A tryptophan on a β-strand, flanked by a glutamate and a tyrosine, is the most distinctive residue of this site. The target is a cyclic nucleotide-binding domain-containing protein from Paenibacillus, possibly just one domain of it, and the binder is an antibody Fv. All structures and binding effects here are computed, not measured.

Target: MPKQRQLIEPSDFERMRVFQQPISIFLQGELIGENVIIQSHDEELVLSTIGEWYVKANCQFLSKR

Starting design: VH: QVQLVQSGAEVKKPGSSVKVSCKASGGSFKYIVISWVRQAPGQGLEWMGWILISKGWKNYAQKFQGRVIITADESSNTAYMELNSLKSEDTAVYYCAKIKPSEGDIYIISARGPLDIWGQGTMVTVSS VL: DIVLTQTPLSLPVSLGDQASISCRSSQSLVDSNGITYLHWYLQKPGQSPKLLIYKVSNRASGVPDRFSGSGSGTDFTLKISRVEAEDLGVYFCSQSLDSTSITFGAGTKLELK

The two are predicted to dock like this:
């Protein structure tokens, strides 16, 4: 498996948002978002730059680091 | 089913501002996205921006960036559109419309859907 | 912005005619998941627009099956198999591929000749 880091803390999400870095989003092991760029996030949701929201409690968010 | 009711018609002078309200009622309201669209008399439709009422997250059409302010009050399920520095070419009917939620996966919410429920429209007339 | 070009701008018909309206996009409306974000609205005289067809070919609730949408990529068509009086009005295509830039076609007026 390629080494990927799960985004967990608010600062993990904020770093990816500020630097506009791509993430992968999984729901129950299934890839549901690839090369997603974060526009906004809070404790509940992640908003992509194209207008999709992902529920944090049910998804895993991975970076390539 | 969701219903959108807008504030009444307004007559404004050039250089002033207008603020139109759009109250959502009925149905489930957890992730309601309201889009604003205007139509000048005899003309087509022009998108202005959208807002997620529960979070206040929004985007504006580039044409209106700097003149439009879209806000929401979650407690009243109401979205607002304010257009500043009005000109005669801003005379139009202003609509709010709800974005149709994605079918299927409830863990993904989208502003990329079509506009399935429309308000009645608010006529804004800008004349000297 | 993605430009949508509708033809014709005016479509005079007799009741019972077939009608066909074209919408062409300046760029593909297909996202990375193969979903196409092209929609059709009908605005009857004196009314707000109403959703007719979404994502190319899906009829909205309550829309009769005489309405059908088709197309792919950049070229889309709305067809009415037999025009009825309640179908008269202005038809708009719209794209929502990127939610930061939503655009509409100029409209096609379906009217009695």
């Amino acid at each position: 498996m390629p080494k990927q880091r799960q985004l967990i803390e608010p600062s993990d999400f904020e770093r990816m948002r500020v630097f506009q870095q791509p993430i992968s989003i999984f729901l129950q092991g299934e890839l549901i978002g690839e090369n997603v760029i974060i526009q906004s996030h809070d404790e509940e949701l992640v908003l992509s730059t194209i207008g999709e929201w992902y529920v944090k409690a049910n998804c895993q968010f991975l970076s390539k680091r | 089913q969701v219903q959108l009711v807008q504030s009444g018609a307004e007559v404004k002078k050039p250089g002033s501002s207008v603020k139109v309200s759009c109250k959502a009622s009925g149905g489930s309201f957890k992730y309601i996205v309201i889009s604003w669209v205007r139509q000048a008399p005899g003309q087509g439709l022009e998108w202005m921006g959208w807002i997620l009422i529960s979070k206040g997250w929004k985007n504006y059409a580039q044409k209106f960036q700097g003149r439009v302010i879209i806000t929401a009050d979650e407690s009243s399920n109401t979205a607002y559109m304010e257009l500043n520095s009005l000109k005669s070419e801003d005379t139009a009917v202003y609509y709010c419309a709800k974005i149709k939620p994605s079918e299927g996966d409830i863990y993904i919410i989208s502003a990329r859907g079509p506009l399935d429920i429309w308000g009645q429209g608010t006529m804004v007339t800008v004349s000297s | 912005d993605i430009v949508l070009t509708q033809t014709p701008l005016s479509l005079p018909v007799s009741l019972g005619d077939q009608a066909s309206i074209s919408c062409r996009s300046s760029q593909s409306l297909v996202d990375s998941n193969g979903i196409t974000y092209l929609h059709w609205y009908l605005q009857k005289p004196g009314q707000s627009p109403k959703l007719l067809i979404y994502k190319v070919s899906n009829r909205a609730s309550g829309v009769p099956d005489r309405f059908s949408g088709s197309g792919s990529g950049t070229d889309f068509t709305l067809k009415i198999s037999r025009v009825e009086a309640e179908d008269l009005g202005v038809y708009f295509c719209s794209q929502s591929l990127d939610s930061t830039s939503i655009t509409f076609g100029a409209g096609t007026k379906l009217e009695l000749k």

Binder residues are marked HC (heavy chain) or LC (light chain), and numbering runs sequentially along each chain. Initially, CDR-H3 pairs its backbone with the target strand carrying that tryptophan, W53, while CDR-H2 covers target residues Q39 to L47. Each round mutates the parent, the best design so far.

Q: In round 1, HC L52 (CDR-H2) touches target W53, while HC R112 (CDR-H3) touches I50 and forms a salt bridge with E52. Is HC L52F/R112F predicted to bind more strongly or weakly than the parent?

A: More weakly, so the parent stays. The variant cannot be placed reliably on the target. Losing the charge pair or crowding W53 could be responsible.

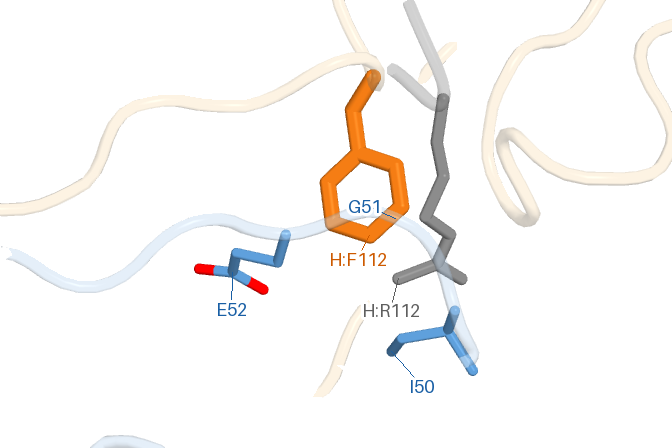
HC R112F beside target I50, G51 and E52, with the old side chain gray, the new one orange and the target blue. Each close-up shows one of several predicted models, with close polar atoms joined by dashes; the description keeps to bonds found in a majority of the models.

Q: In round 2, HC I108 (CDR-H3) rests against target I32 and Y54. Is HC I108R harmful or helpful to the modelled complex?

A: Helpful, and it is carried forward. Arginine keeps the Y54 contact and hydrogen-bonds to the I32 backbone. Its long stem probably stands in for isoleucine while its tip adds a polar anchor.

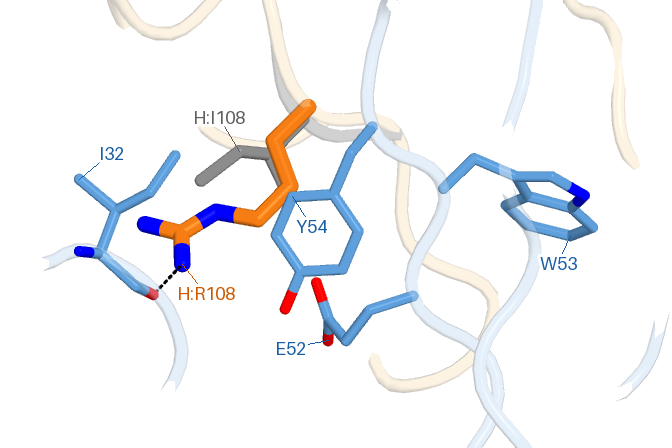
HC I108R with target I32, E52, W53 and Y54.

Q: In round 3, HC I109 (CDR-H3) meets target W53 through both backbone hydrogen bonding and side-chain contact. How is HC I109Y predicted to bind compared with the parent?

A: Far more tightly, and it becomes the parent. Tyrosine keeps both interactions. HC Y31 now reaches W53 and HC Y107 gains contact with V55, while HC W50 and HC W57 leave W53 and HC K30 loses a salt bridge to E44. An aromatic ring probably gives the target tryptophan a better-fitting neighbour.

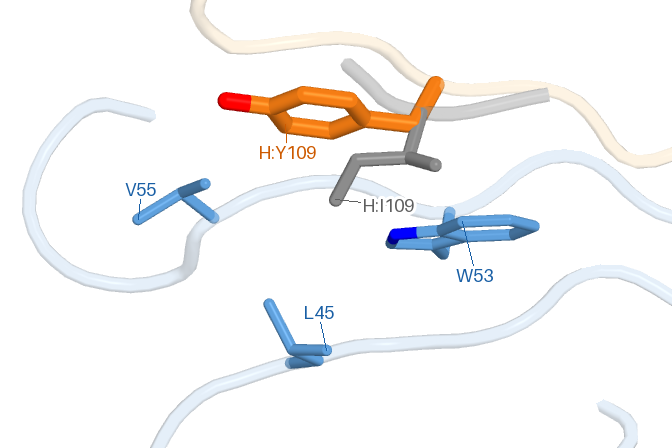
HC I109Y with target L45, W53 and V55.

Q: Round 4 tries HC L52I/K55Q/A111L with LC S99F. HC L52 touches target W53, and HC K55 (CDR-H2) forms salt bridges with D42 and E44. HC A111 (CDR-H3) pairs with the G51 backbone, and LC S99 (CDR-L3) hydrogen-bonds to the I50 backbone. Which is predicted to bind more tightly, variant or parent?

A: The parent, which stays. HC L111 and LC F99 add nonpolar contacts, but HC I52 slips off W53 and HC Q55 retains only a contact with L45. Abandoning the acidic pair is a plausible cost, though no mutation is isolated.

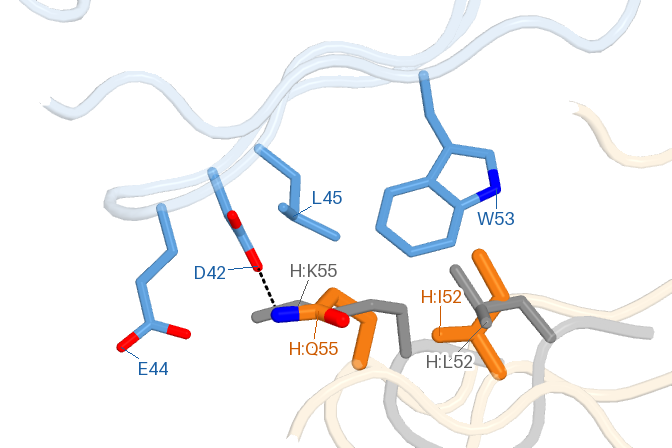
HC K55Q/L52I with target D42, E44, L45 and W53.

Q: In round 5, LC D98 (CDR-L3) only grazes target T49 and I50. Does LC D98N make the binder stick better in the model?

A: No, predicted binding stays roughly level, and the parent is kept. Asparagine settles against I50, but this peripheral contact seems to matter little.

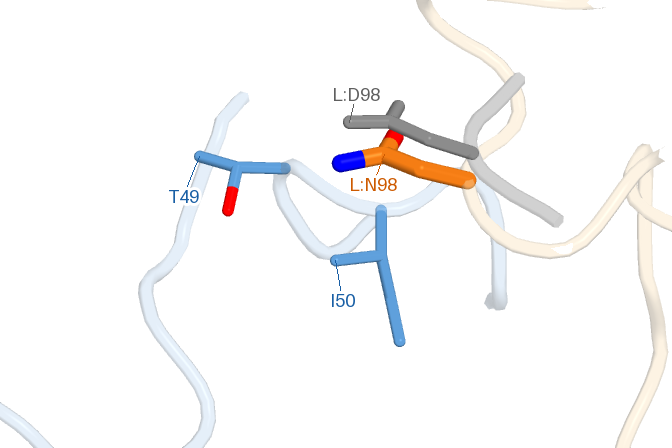
LC D98N near target T49 and I50.

Q: Round 6 tries HC K55H/W57F/P101V with LC N33R. HC K55 pairs with target D42 and E44, and HC W57 (CDR-H2) covers S40, H41, D42, L45 and L47. HC P101 (CDR-H3) and LC N33 (CDR-L1) make no lasting contact. Is the variant a stronger or weaker predicted binder?

A: Stronger, and all four are carried forward. HC H55 hydrogen-bonds to both acids, and HC F57 covers the same patch as tryptophan. HC V101 reaches W53, and LC R33 forms a salt bridge with E52, although HC Y31 loses its hydrogen bond to E44. Recruiting two idle positions may explain the gain, but the credit belongs to the set.

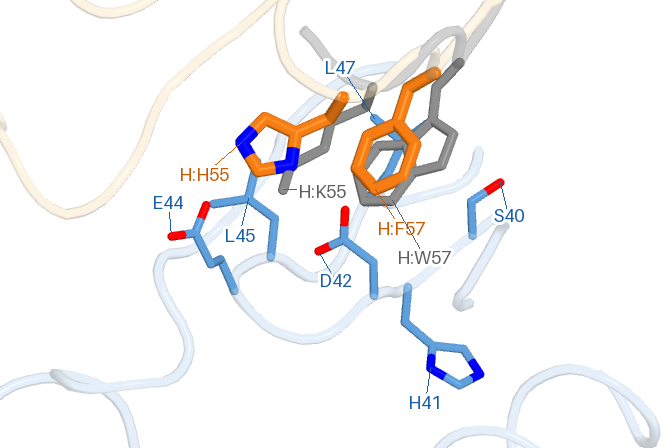
HC W57F/K55H with target S40, H41, D42, E44, L45 and L47.

Q: Round 7 tries HC Y31L/L52V/V101R/Y107M. HC Y31 (CDR-H1) touches target L45 and W53, HC L52 and HC V101 also touch W53, and HC Y107 (CDR-H3) meets L27 and N58. Is this harmful or helpful to the modelled complex?

A: Very harmful, so the parent stays. HC V52 and HC M107 keep their partners, but HC L31 only brushes its own and HC R101 loses touch. The likely cost is a thinner nonpolar wall around W53.

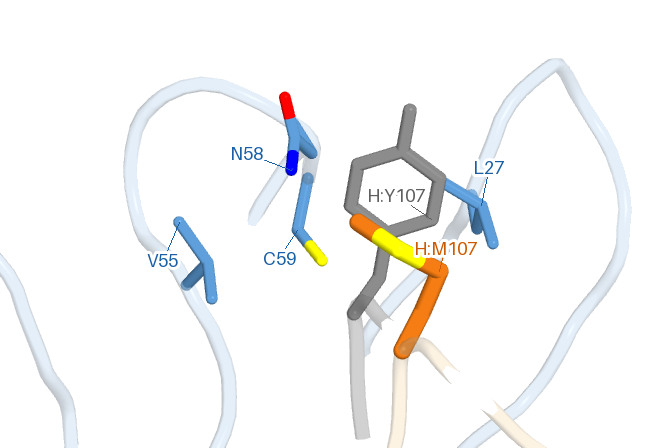
HC Y107M with target L27, V55, N58 and C59.

Q: Round 8 tries HC Y31M/L52V/F57L with LC T100I. HC Y31 and HC L52 flank target W53, HC F57 covers S40 to D42 plus L45 and L47, and LC T100 (CDR-L3) skims T49. How does predicted binding compare with the parent's?

A: It is far weaker, and the set is dropped. HC V52 still meets W53, but HC M31 keeps only L45, HC L57 keeps only the two leucines, and LC I100 is out of contact. Aliphatic chains probably cannot cover what the flat rings did.

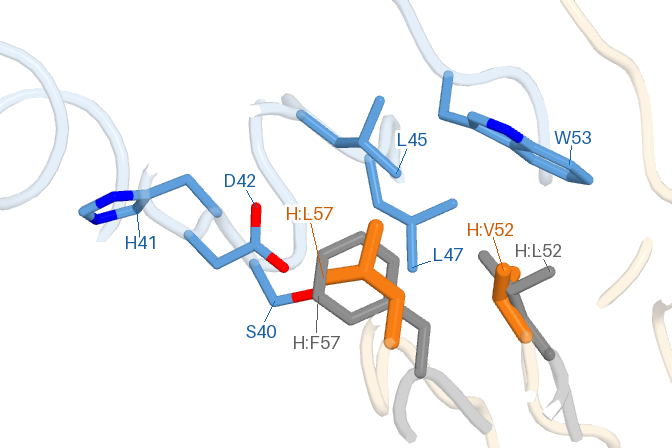
HC F57L/L52V with target S40, H41, D42, L45, L47 and W53.

Q: Round 9 tries HC D105G with LC T100A. HC D105 (CDR-H3) has no regular partner, and LC T100 skims target T49. Which is predicted to bind more tightly, variant or parent?

A: The variant, which becomes the parent. Neither new residue holds the target, so the effect looks indirect. HC Y107 gains a hydrogen bond to N58 and contact with C59, and HC S110 hydrogen-bonds to E52, while HC R108 loses some contact with I32. Glycine may let the loop settle, or removing a negative charge may suit this acidic target, but the alanine could also contribute.

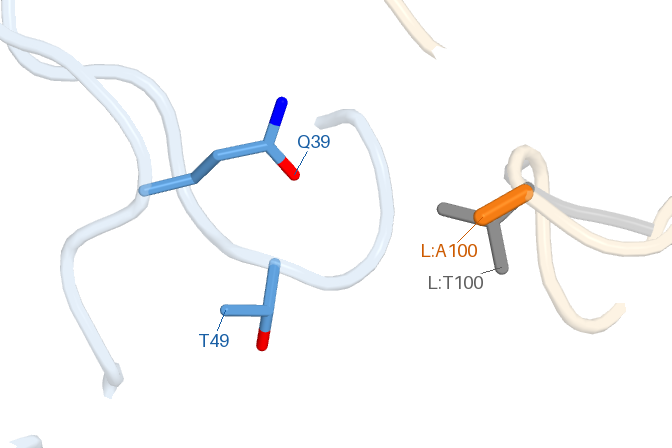
LC T100A with target Q39 and T49.

Q: Round 10 tries HC F57W/V101P/R108T/Y109I. HC F57 covers the patch around target L45, HC V101 and HC Y109 touch W53, and HC R108 bonds to the I32 backbone. Do these mutations improve predicted binding?

A: No, they make it far worse, and the parent stays. HC W57 reaches W53, but HC P101 and HC Y31 lose it. HC T108 lacks the I32 bond, and HC I109 gives up the V55 contact that tyrosine has by now. Undoing the gains of rounds 2 and 3 probably explains much of the loss.

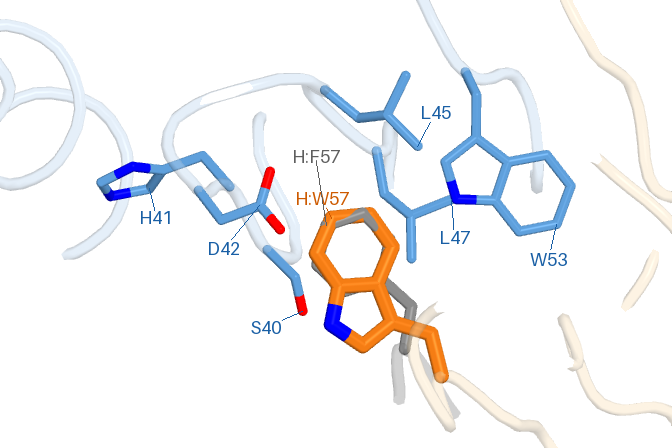
HC F57W with target S40, H41, D42, L45, L47 and W53.

Q: In round 11, HC H55 hydrogen-bonds to target D42 and E44, while HC Y107 spans L27, V55, N58 and C59. Is HC H55K/Y107D a stronger or weaker predicted binder?

A: Weaker, so it is dropped. Lysine restores the salt bridges. Aspartate keeps the hydrogen bonds to V55 and N58 but misses L27 and C59. Trading a broad ring for a small charged group is the likelier cost, though the two mutations are not separated.

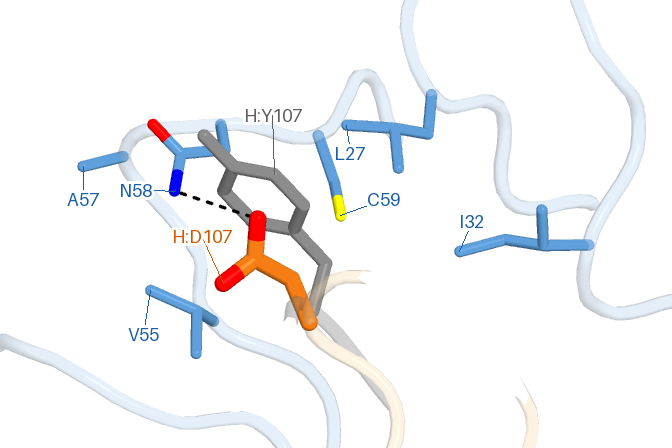
HC Y107D with target L27, I32, V55, A57, N58 and C59.

Q: In round 12, HC L52 touches target W53 and LC S99 bonds to the I50 backbone. Is HC L52I with LC S99M harmful or helpful to the modelled complex?

A: Roughly neutral, and the parent stays. Isoleucine keeps the W53 contact, while methionine trades the hydrogen bond for contact with I50 and G51. These look like even exchanges, although opposing effects could cancel.

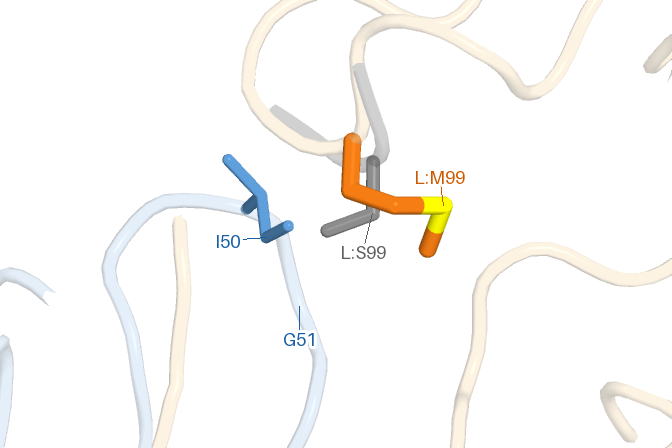
LC S99M with target I50 and G51.

Q: In round 13, HC A111 pairs with the target G51 backbone and touches W53, while HC R112 meets I50 and the charge of E52. How is HC A111N/R112V predicted to bind relative to the parent?

A: Far more weakly, so the parent stays. The antibody sits differently, and neither new residue keeps hold of the target. As in round 1, replacing HC R112 accompanies a disrupted pose, suggesting an anchoring role, but it never changes alone.

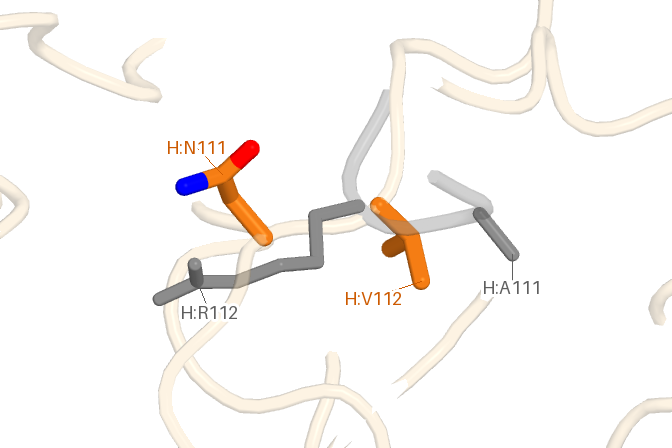
HC A111N/R112V, with the old binder laid onto the new pose and no target residue close enough to draw.

Q: Round 14 tries HC F57Y/N59D/R108L/S110K. HC F57 covers the patch around target L45, and HC N59 (CDR-H2), HC R108 and HC S110 (CDR-H3) hydrogen-bond to Q39, the I32 backbone and E52, respectively. Which is predicted to bind more tightly, variant or parent?

A: The parent, by a wide margin, and it stays. HC Y57 adds hydrogen bonds to D42 and the L45 backbone, but the other three positions lose theirs, probably outweighing that. HC K110 touches E52 without forming a salt bridge, a reminder that opposite charges also need suitable geometry.

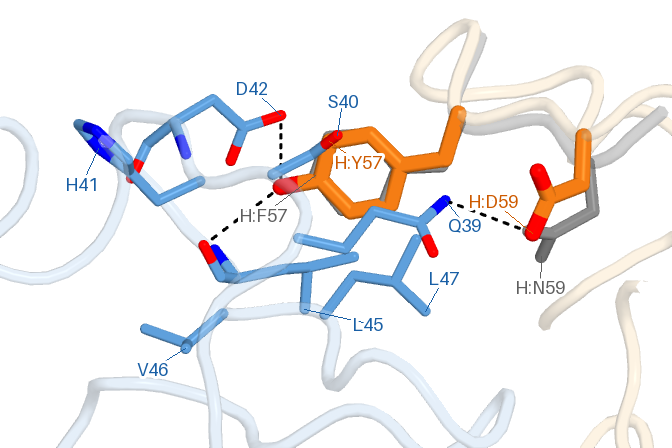
HC F57Y/N59D with target Q39, S40, H41, D42, L45, V46 and L47.

Q: Round 15 tries HC Y31E/V33F/F57V/A111Y. HC Y31, HC V33 (CDR-H1) and HC A111 all border target W53, and HC F57 covers the patch around L45. Does the binder stick better in the model?

A: No, predicted binding is far worse, and the parent stays. No dependable pose emerges, so contacts cannot explain the result. Plausibly, the new rings crowd W53, glutamate is repelled by E44, and valine leaves its patch exposed.

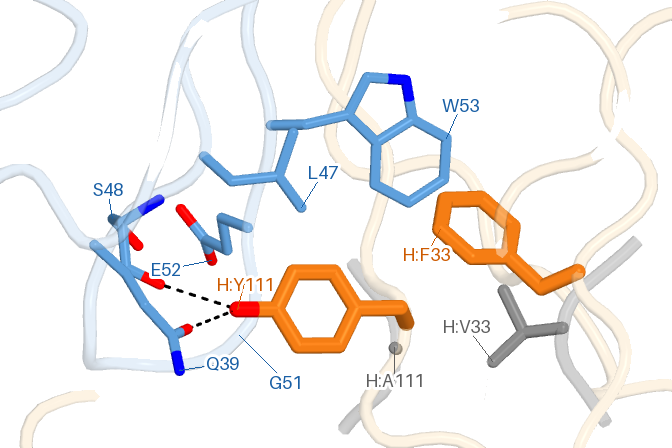
HC A111Y/V33F with target Q39, L47, S48, G51, E52 and W53.

Q: In round 16, LC D98 lightly brushes target T49. Is LC D98N a stronger or weaker predicted binder than the current parent?

A: Neither, it is about on par, and the parent stays. As in round 5, asparagine touches I50 to little effect, suggesting that this charge is unimportant.

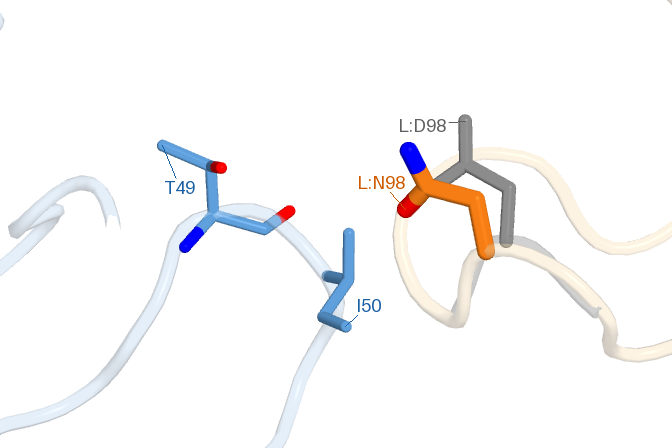
LC D98N near target T49 and I50.

The best design is the round 9 variant, carrying HC K55H/W57F/P101V/D105G/I108R/I109Y and LC N33R/T100A. Its interface is modelled with confidence, and it is predicted to bind far better than the start.

Final design: VH: QVQLVQSGAEVKKPGSSVKVSCKASGGSFKYIVISWVRQAPGQGLEWMGWILISHGFKNYAQKFQGRVIITADESSNTAYMELNSLKSEDTAVYYCAKIKVSEGGIYRYSARGPLDIWGQGTMVTVSS VL: DIVLTQTPLSLPVSLGDQASISCRSSQSLVDSRGITYLHWYLQKPGQSPKLLIYKVSNRASGVPDRFSGSGSGTDFTLKISRVEAEDLGVYFCSQSLDSASITFGAGTKLELK

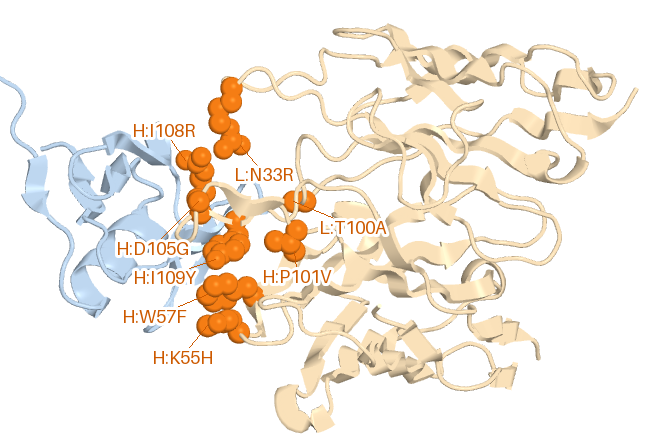
The whole final complex, with the target pale blue, the binder pale orange and side chains that differ from the start as orange spheres.

The predictions favor a binder that pairs CDR-H3 with the target backbone at G51, W53 and V55 and surrounds the W53 side chain. The clearest single gains are tyrosine at HC 109, against W53, and arginine at HC 108, reaching the I32 backbone.

Other preferences rest on combined mutations. They point to aromatic rings at HC 31, HC 57 and HC 107, and compact nonpolar residues at HC 33, HC 52, HC 101 and HC 111. Polar partners suit the rim: histidine at HC 55 for target D42 and E44, asparagine at HC 59 for Q39, and serine at HC 110 with arginines at HC 112 and LC 33 for E52. Small residues are favored at HC 105 and LC 100, while LC 98 and LC 99 appear tolerant. The predictions argue against stripping the aromatic rings, adding bulk at the compact positions around W53, or leaving the target's acidic residues without partners.